The target is a PDZ domain-containing protein from Filarioidea.

Target sequence: MTNVPKPRLCRLRKRDPTEEFGFNLHAEKNRGHFVGAVDKNGIGERAGLQMGQRIVGVNGQLIYPSTAHKEVVSLIKKNPLRTELLVASEEIDQWYTENHMEYSFDRVDLYNFENGSSVYEAKQQFNCKFGHRTTETSRKIS

Starting minibinder sequence: MSEEISVEEIIENSPEAILDVYFDKESGEWRVYFKMYRKKRPYRIVVTEEEAERILRETGLENSQI

Predicted starting complex, target first:
Amino acid sequence: MTNVPKPRLCRLRKRDPTEEFGFNLHAEKNRGHFVGAVDKNGIGERAGLQMGQRIVGVNGQLIYPSTAHKEVVSLIKKNPLRTELLVASEEIDQWYTENHMEYSFDRVDLYNFENGSSVYEAKQQFNCKFGHRTTETSRKIS
Amino acid sequence: MSEEISVEEIIENSPEAILDVYFDKESGEWRVYFKMYRKKRPYRIVVTEEEAERILRETGLENSQI
């Protein structure tokens, strides 16, 4: 098998250090660290976090089941404005476990919020439906 | 069959089945996230705040809001 499934790399960014990233984190003994509830329309959800994902890396550092919960929290909050989370779905994590594969930041599926949302295209579509003469010109953000 | 899961019984008999306890901002309810070995996905139930506090106190669960 030459196709190795890729965990998702989620880039979370705040405008203000007092904001929350918008997700819960819990430890499961001997299994690792997991995304719990994700705030609807929050930073975490927009960055691609989903409940049940295992956190396998933070800011380029791999996270193991033996990593202390407080250490994981500290790594996530090290920069008050941003963090990068490497997360694996239950299916992907099971594949890595069964195949004795280690995660790597070199094999990731970079999550792009804009690919999951067509806000500019939907807005132009809605404006046309309402009969407005002006269609807003949108710049693509990459 | 409809079953009510007693939080007290789970804490006493199978605390390892509790994966997380959290406040759900959308519903305004406390919820417990259970591991059900015979099912493919964790089972979730609504609990009171007092029950959530008991779970956190008595099970050694480690969680954080980020």

All structures and outcomes here are computed predictions, and none has been checked by experiment.

## Variant 1: I18R

I18, on the binder's first strand, has no consistent contact with the target. What does I18R do to affinity?

Prediction: Raises it. The arginine lies against target E28 and F34 and forms a salt bridge with E28, a charge pairing that probably explains the gain. Binder Y37 also gains a hydrogen bond to E28. This variant becomes the template, the design on which further changes are made.

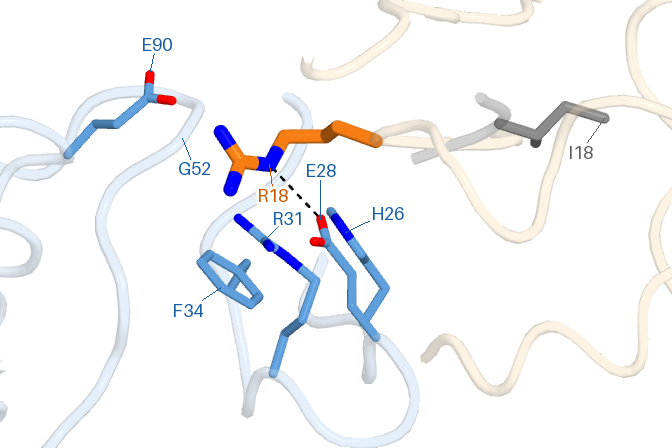
I18R, with the old side chain in gray, the new one in orange, and target residues including E28 and F34 in blue. Throughout, dashed lines are the polar contacts of just the one model drawn; the text goes by what most predictions agree on, which may be fewer bonds.

## Variant 2: L19S

Next along the binder strand, L19 only grazes target H26. Say we engineer in L19S: gain, loss, or no real change in binding?

Prediction: A large loss. Backbone hydrogen bonds form to target H26 and E28, but binder R18 loses its salt bridge. Leucine may help hold the strand in position, and the template keeps it.

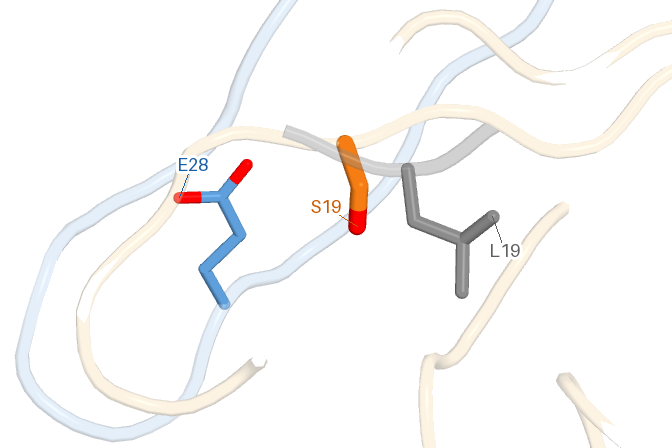
L19S beside target E28.

## Variant 3: D20E

Binder D20, also on the first strand, rests against target H26 and hydrogen-bonds to the backbone of target A37. Briefly: D20E and binding?

Prediction: Impairs it severely. The variant cannot be placed reliably on the target, so its contacts are unknown. Glutamate keeps the charge, which suggests that its extra length is the problem. D20 stays.

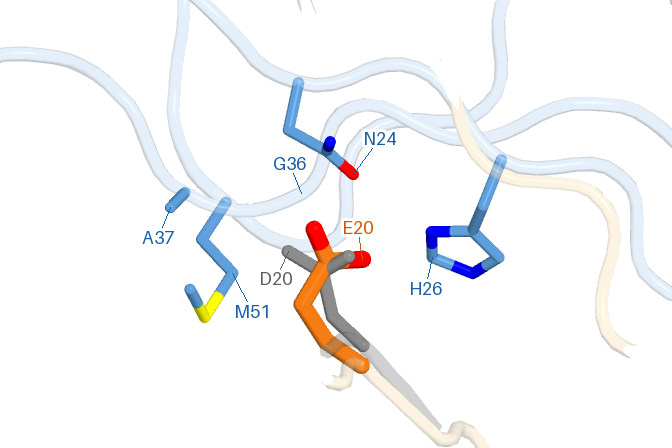
D20E near target N24, H26 and A37.

## Variant 4: D20N

D20N puts a neutral amide of similar size in place of the aspartate that touches target H26 and A37. Would it be a step backward?

Prediction: Yes, binding worsens greatly. Asparagine hydrogen-bonds to target H26 instead of A37, and binder R18 and Y37 lose their bonds to target E28. The site seems to need aspartate's charge as well as its length, so the template is unchanged.

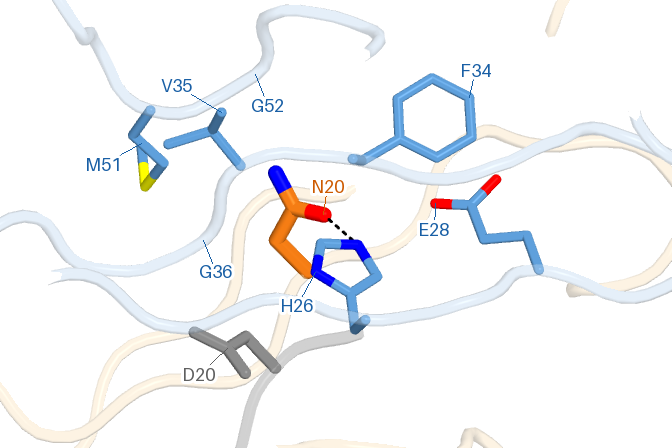
D20N with target H26, E28 and G36.

## Variant 5: K25N

From a binder loop, K25 forms salt bridges with target E20 and D39. How would you describe the impact of K25N on binding?

Prediction: Negative, most likely. The short, neutral asparagine makes no lasting contact. Giving up both bridges with nothing in return is the probable cost, and the change is dropped.

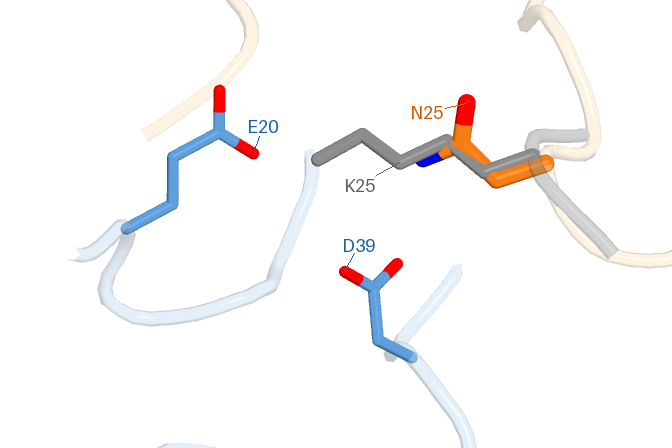
K25N with target E20 and D39.

## Variant 6: E62R

Binder loop residue E62 shares a backbone hydrogen bond with target A27 and leans on target H69. What does E62R do to affinity?

Prediction: Lowers it sharply. Arginine keeps both contacts, so they do not explain the drop. A negative charge may be preferred beside this histidine. The template retains E62.

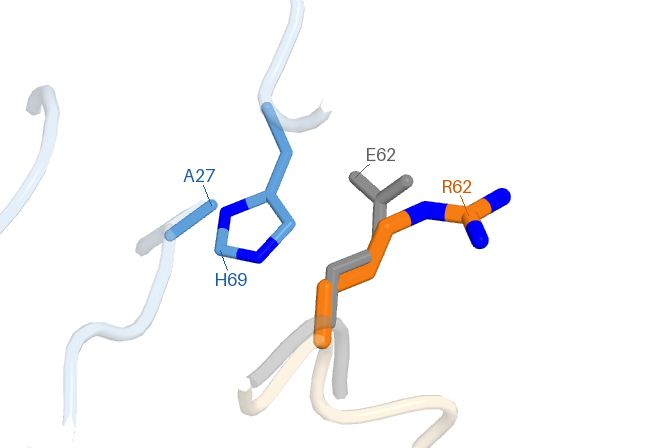
E62R beside target A27 and H69.

## Variant 7: P15D

P15 sits in a binder loop without any regular target contact. Say we introduce P15D: gain, loss, or no real change in binding?

Prediction: Gain. The aspartate only brushes target K29, but opposite charges attract even without close contact, which may account for the benefit. D15 joins R18 in the template.

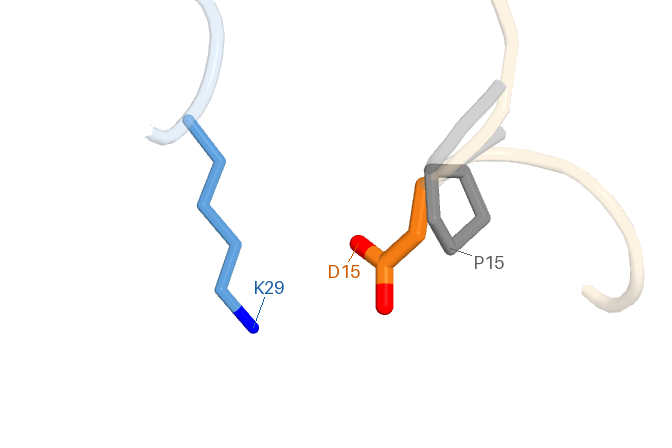
P15D near target K29.

## Variant 8: D20P

In this template, binder D20 touches target H26 and hydrogen-bonds to target N24 and the A37 backbone. In short, what does D20P mean for binding?

Prediction: Impairs it greatly. Proline lies against target H26 and G36 but makes neither hydrogen bond, and its ring may also strain the strand. As with glutamate and asparagine, losing a short, acidic side chain appears costly. D20 remains.

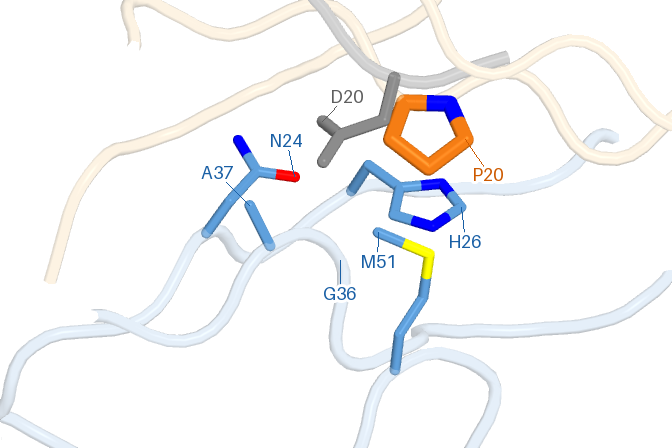
D20P among target N24, H26, G36 and A37.

## Variant 9: N63S

N63, on the binder's last strand, sits against target H26. Would N63S set the binder back?

Prediction: No, more like standing still. Serine gives up the H26 contact and hydrogen-bonds to target N24, apparently an even trade. The template keeps N63.

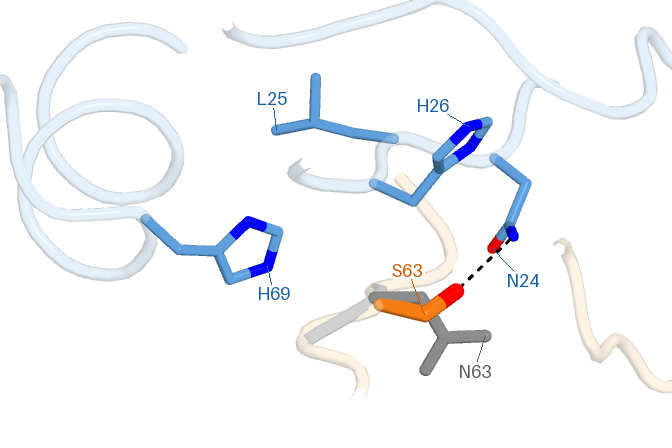
N63S with target N24 and H26.

## Variant 10: K25Y

K25Y puts an aromatic ring where the binder's lysine pairs with target E20 and D39. How would you describe its impact on binding?

Prediction: Negligible, most likely. Tyrosine loses the salt bridges but settles against target R139, which may provide the compensation that asparagine lacks. The template stays as it is.

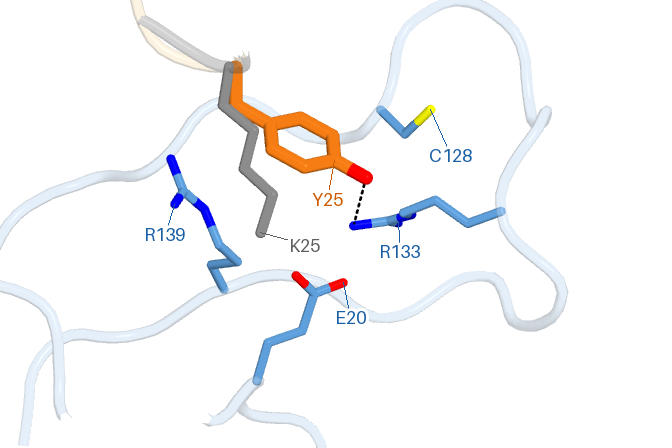
K25Y with target E20 and R139.

## Variant 11: R18E

Binder R18 touches target F34 and forms a salt bridge with target E28. What does reversing its charge with R18E do to affinity?

Prediction: Lowers it steeply. The glutamate still lies against E28, bringing two negative charges together, and binder D20 loses its hydrogen bond to target A37. Repulsion is the likely cause, and R18 is kept.

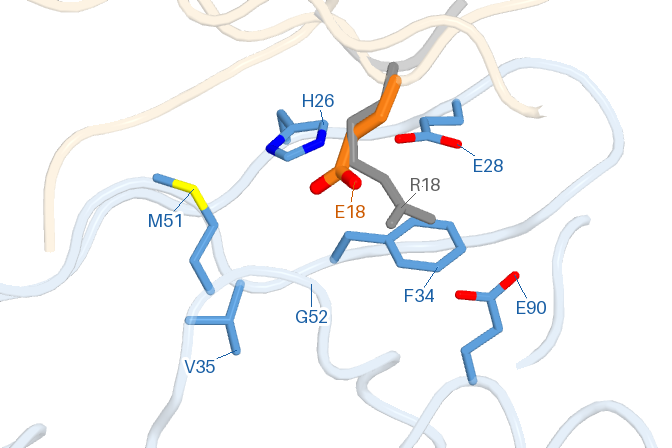
R18E near target E28, F34 and E90.

## Variant 12: E62R

With D15 now in the template, binder E62 still contacts target A27 and H69. Say we make E62R in this setting: gain, loss, or no real change in binding?

Prediction: A large loss. The backbone bond to A27 and the contact with H69 again survive, leaving no clear structural explanation. The change is not carried forward.

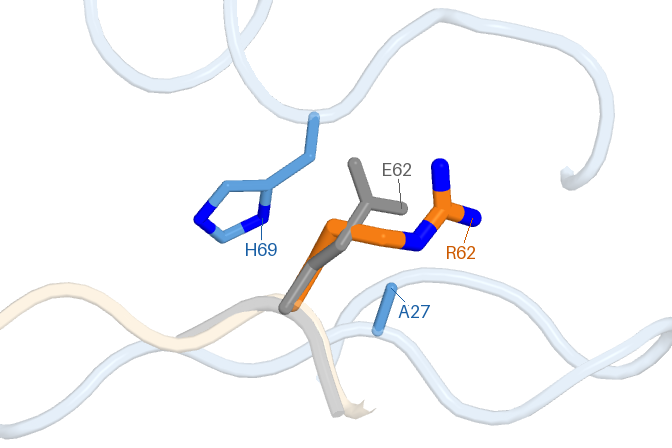
E62R with target A27 and H69.

## Variant 13: I66Y

The binder's C-terminal residue, I66, makes backbone hydrogen bonds with target F21, G22 and F23, and nestles among target F21, F23, L25 and V73. Briefly: I66Y and binding?

Prediction: Improves it. Tyrosine preserves the backbone bonds and the contacts with F21, F23 and L25, while reaching I76 and K77 on the target helix in place of V73. The larger ring probably fills this mostly hydrophobic pocket more fully. Y66 enters the template.

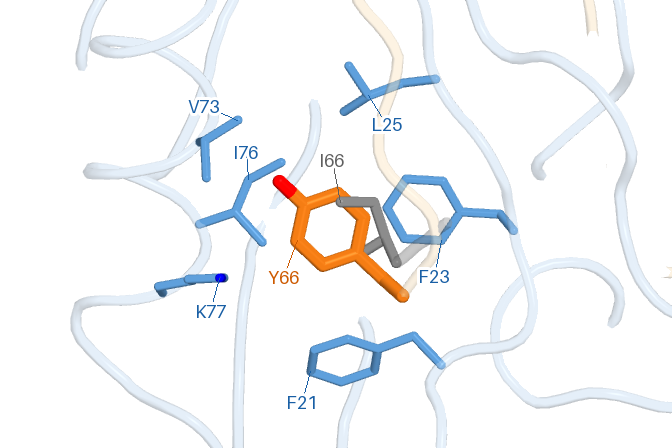
I66Y among target F21, F23, L25, V73, I76 and K77.

## Variant 14: F34M

The binder's own F34, on its second strand, has no persistent contact with the target. Would F34M be a step backward?

Prediction: Yes, binding worsens greatly. Methionine does not engage the target either, but the binder shifts position and its Y37 no longer rests against target E28. The phenylalanine may support the fold behind the interface, and it stays in the template.

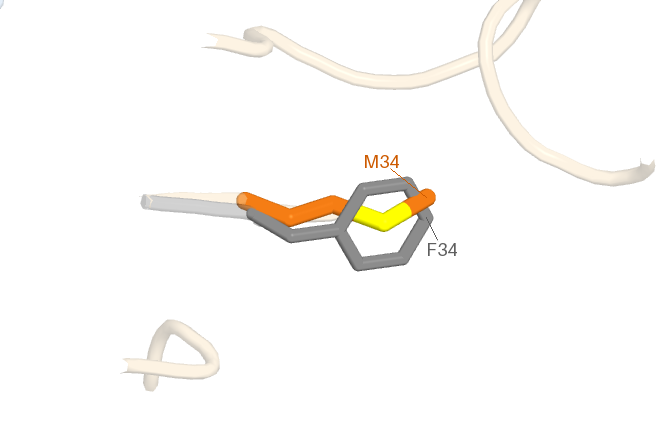
F34M in the binder, with no target residue near enough to show.

## Variant 15: E62S

E62S places a small, neutral side chain where the binder's glutamate meets target A27 and H69. How would you describe its impact on binding?

Prediction: Strongly negative, most likely. Both contacts persist, although binder N63 loses touch with target H26. Since serine and arginine both fare poorly, the missing negative charge is a plausible cause, though the contacts do not establish it. E62 is retained.

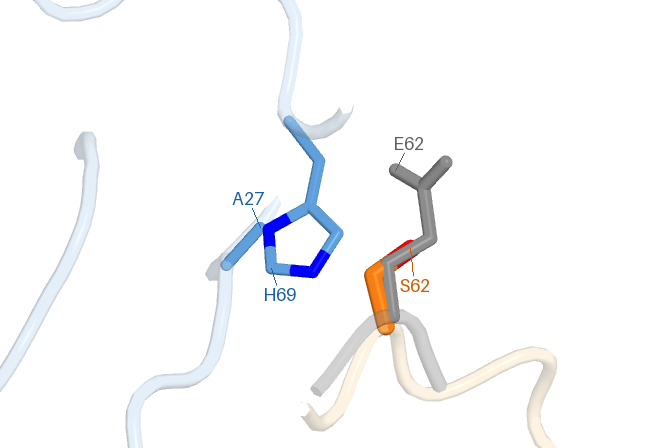
E62S beside target A27 and H69.

## Variant 16: L61I

Binder loop residue L61 makes only glancing contact with target H26 and A27. What does L61I do to affinity?

Prediction: Lowers it substantially. Isoleucine has no stable target contact, binder N63 parts from target H26, and binder Y66 loses its backbone bond to target F21. Branching closer to the backbone may displace the strand that follows. The template keeps L61.

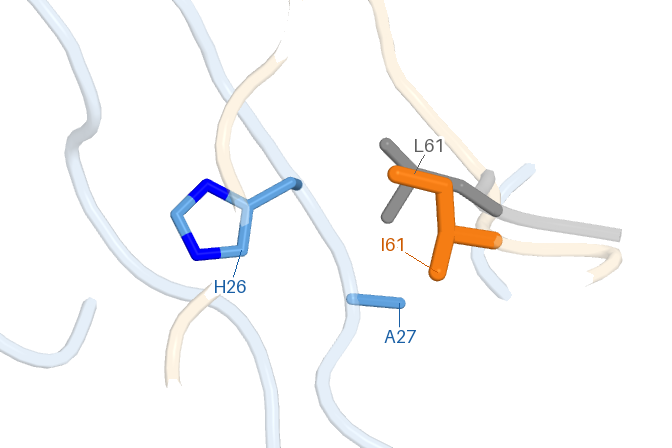
L61I near target H26 and A27.

## Variant 17: R18D

Binder R18 still lies against target F34 and pairs with target E28. Say we engineer in R18D: gain, loss, or no real change in binding?

Prediction: A large loss. No dependable bound arrangement emerges, so there are no contacts to interpret. Repulsion from E28 would fit both this result and R18E. The change is set aside.

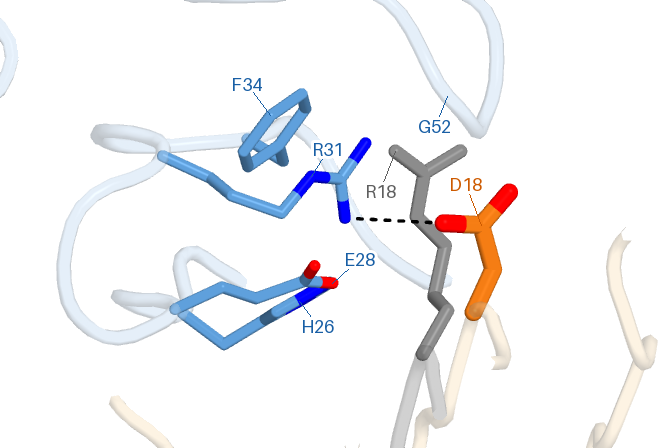
R18D with target E28, R31 and F34.

## What the predictions favor

The best design is variant 13, which carries P15D, I18R and I66Y and is predicted to bind far better than the starting minibinder.

Final sequence: MSEEISVEEIIENSDEARLDVYFDKESGEWRVYFKMYRKKRPYRIVVTEEEAERILRETGLENSQY

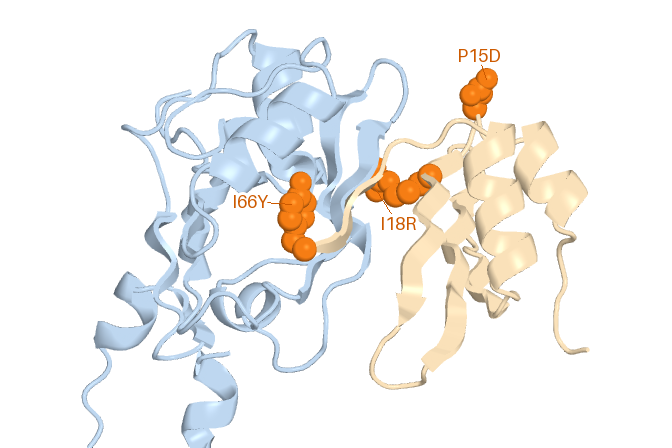
The final complex, with the target in pale blue, the binder in pale orange, and the side chains changed by P15D, I18R and I66Y as orange spheres.

The predictions favor a binder whose C-terminal segment pairs with the target backbone: binder E62 with target A27, S64 with L25, and Y66 with F21, G22 and F23. At the tip, tyrosine suits the hydrophobic pocket better than isoleucine.

Elsewhere they favor complementary charges, with arginine at binder position 18 facing target E28, and aspartate at 15 facing target K29, a salt bridge in the final model. Position 20 prefers aspartate beside target N24 and H26, and position 62 prefers glutamate beside target H69. There is more freedom at 63, which accepts asparagine or serine, and at 25, which accepts lysine or tyrosine but does worse with asparagine.

They argue against an acidic residue at 18, and against lengthening or neutralizing the binder's D20. They also favor keeping binder L19, F34 and L61. These hydrophobic residues have little or no contact with the target, yet the replacement tried at each carries a large cost in predicted binding.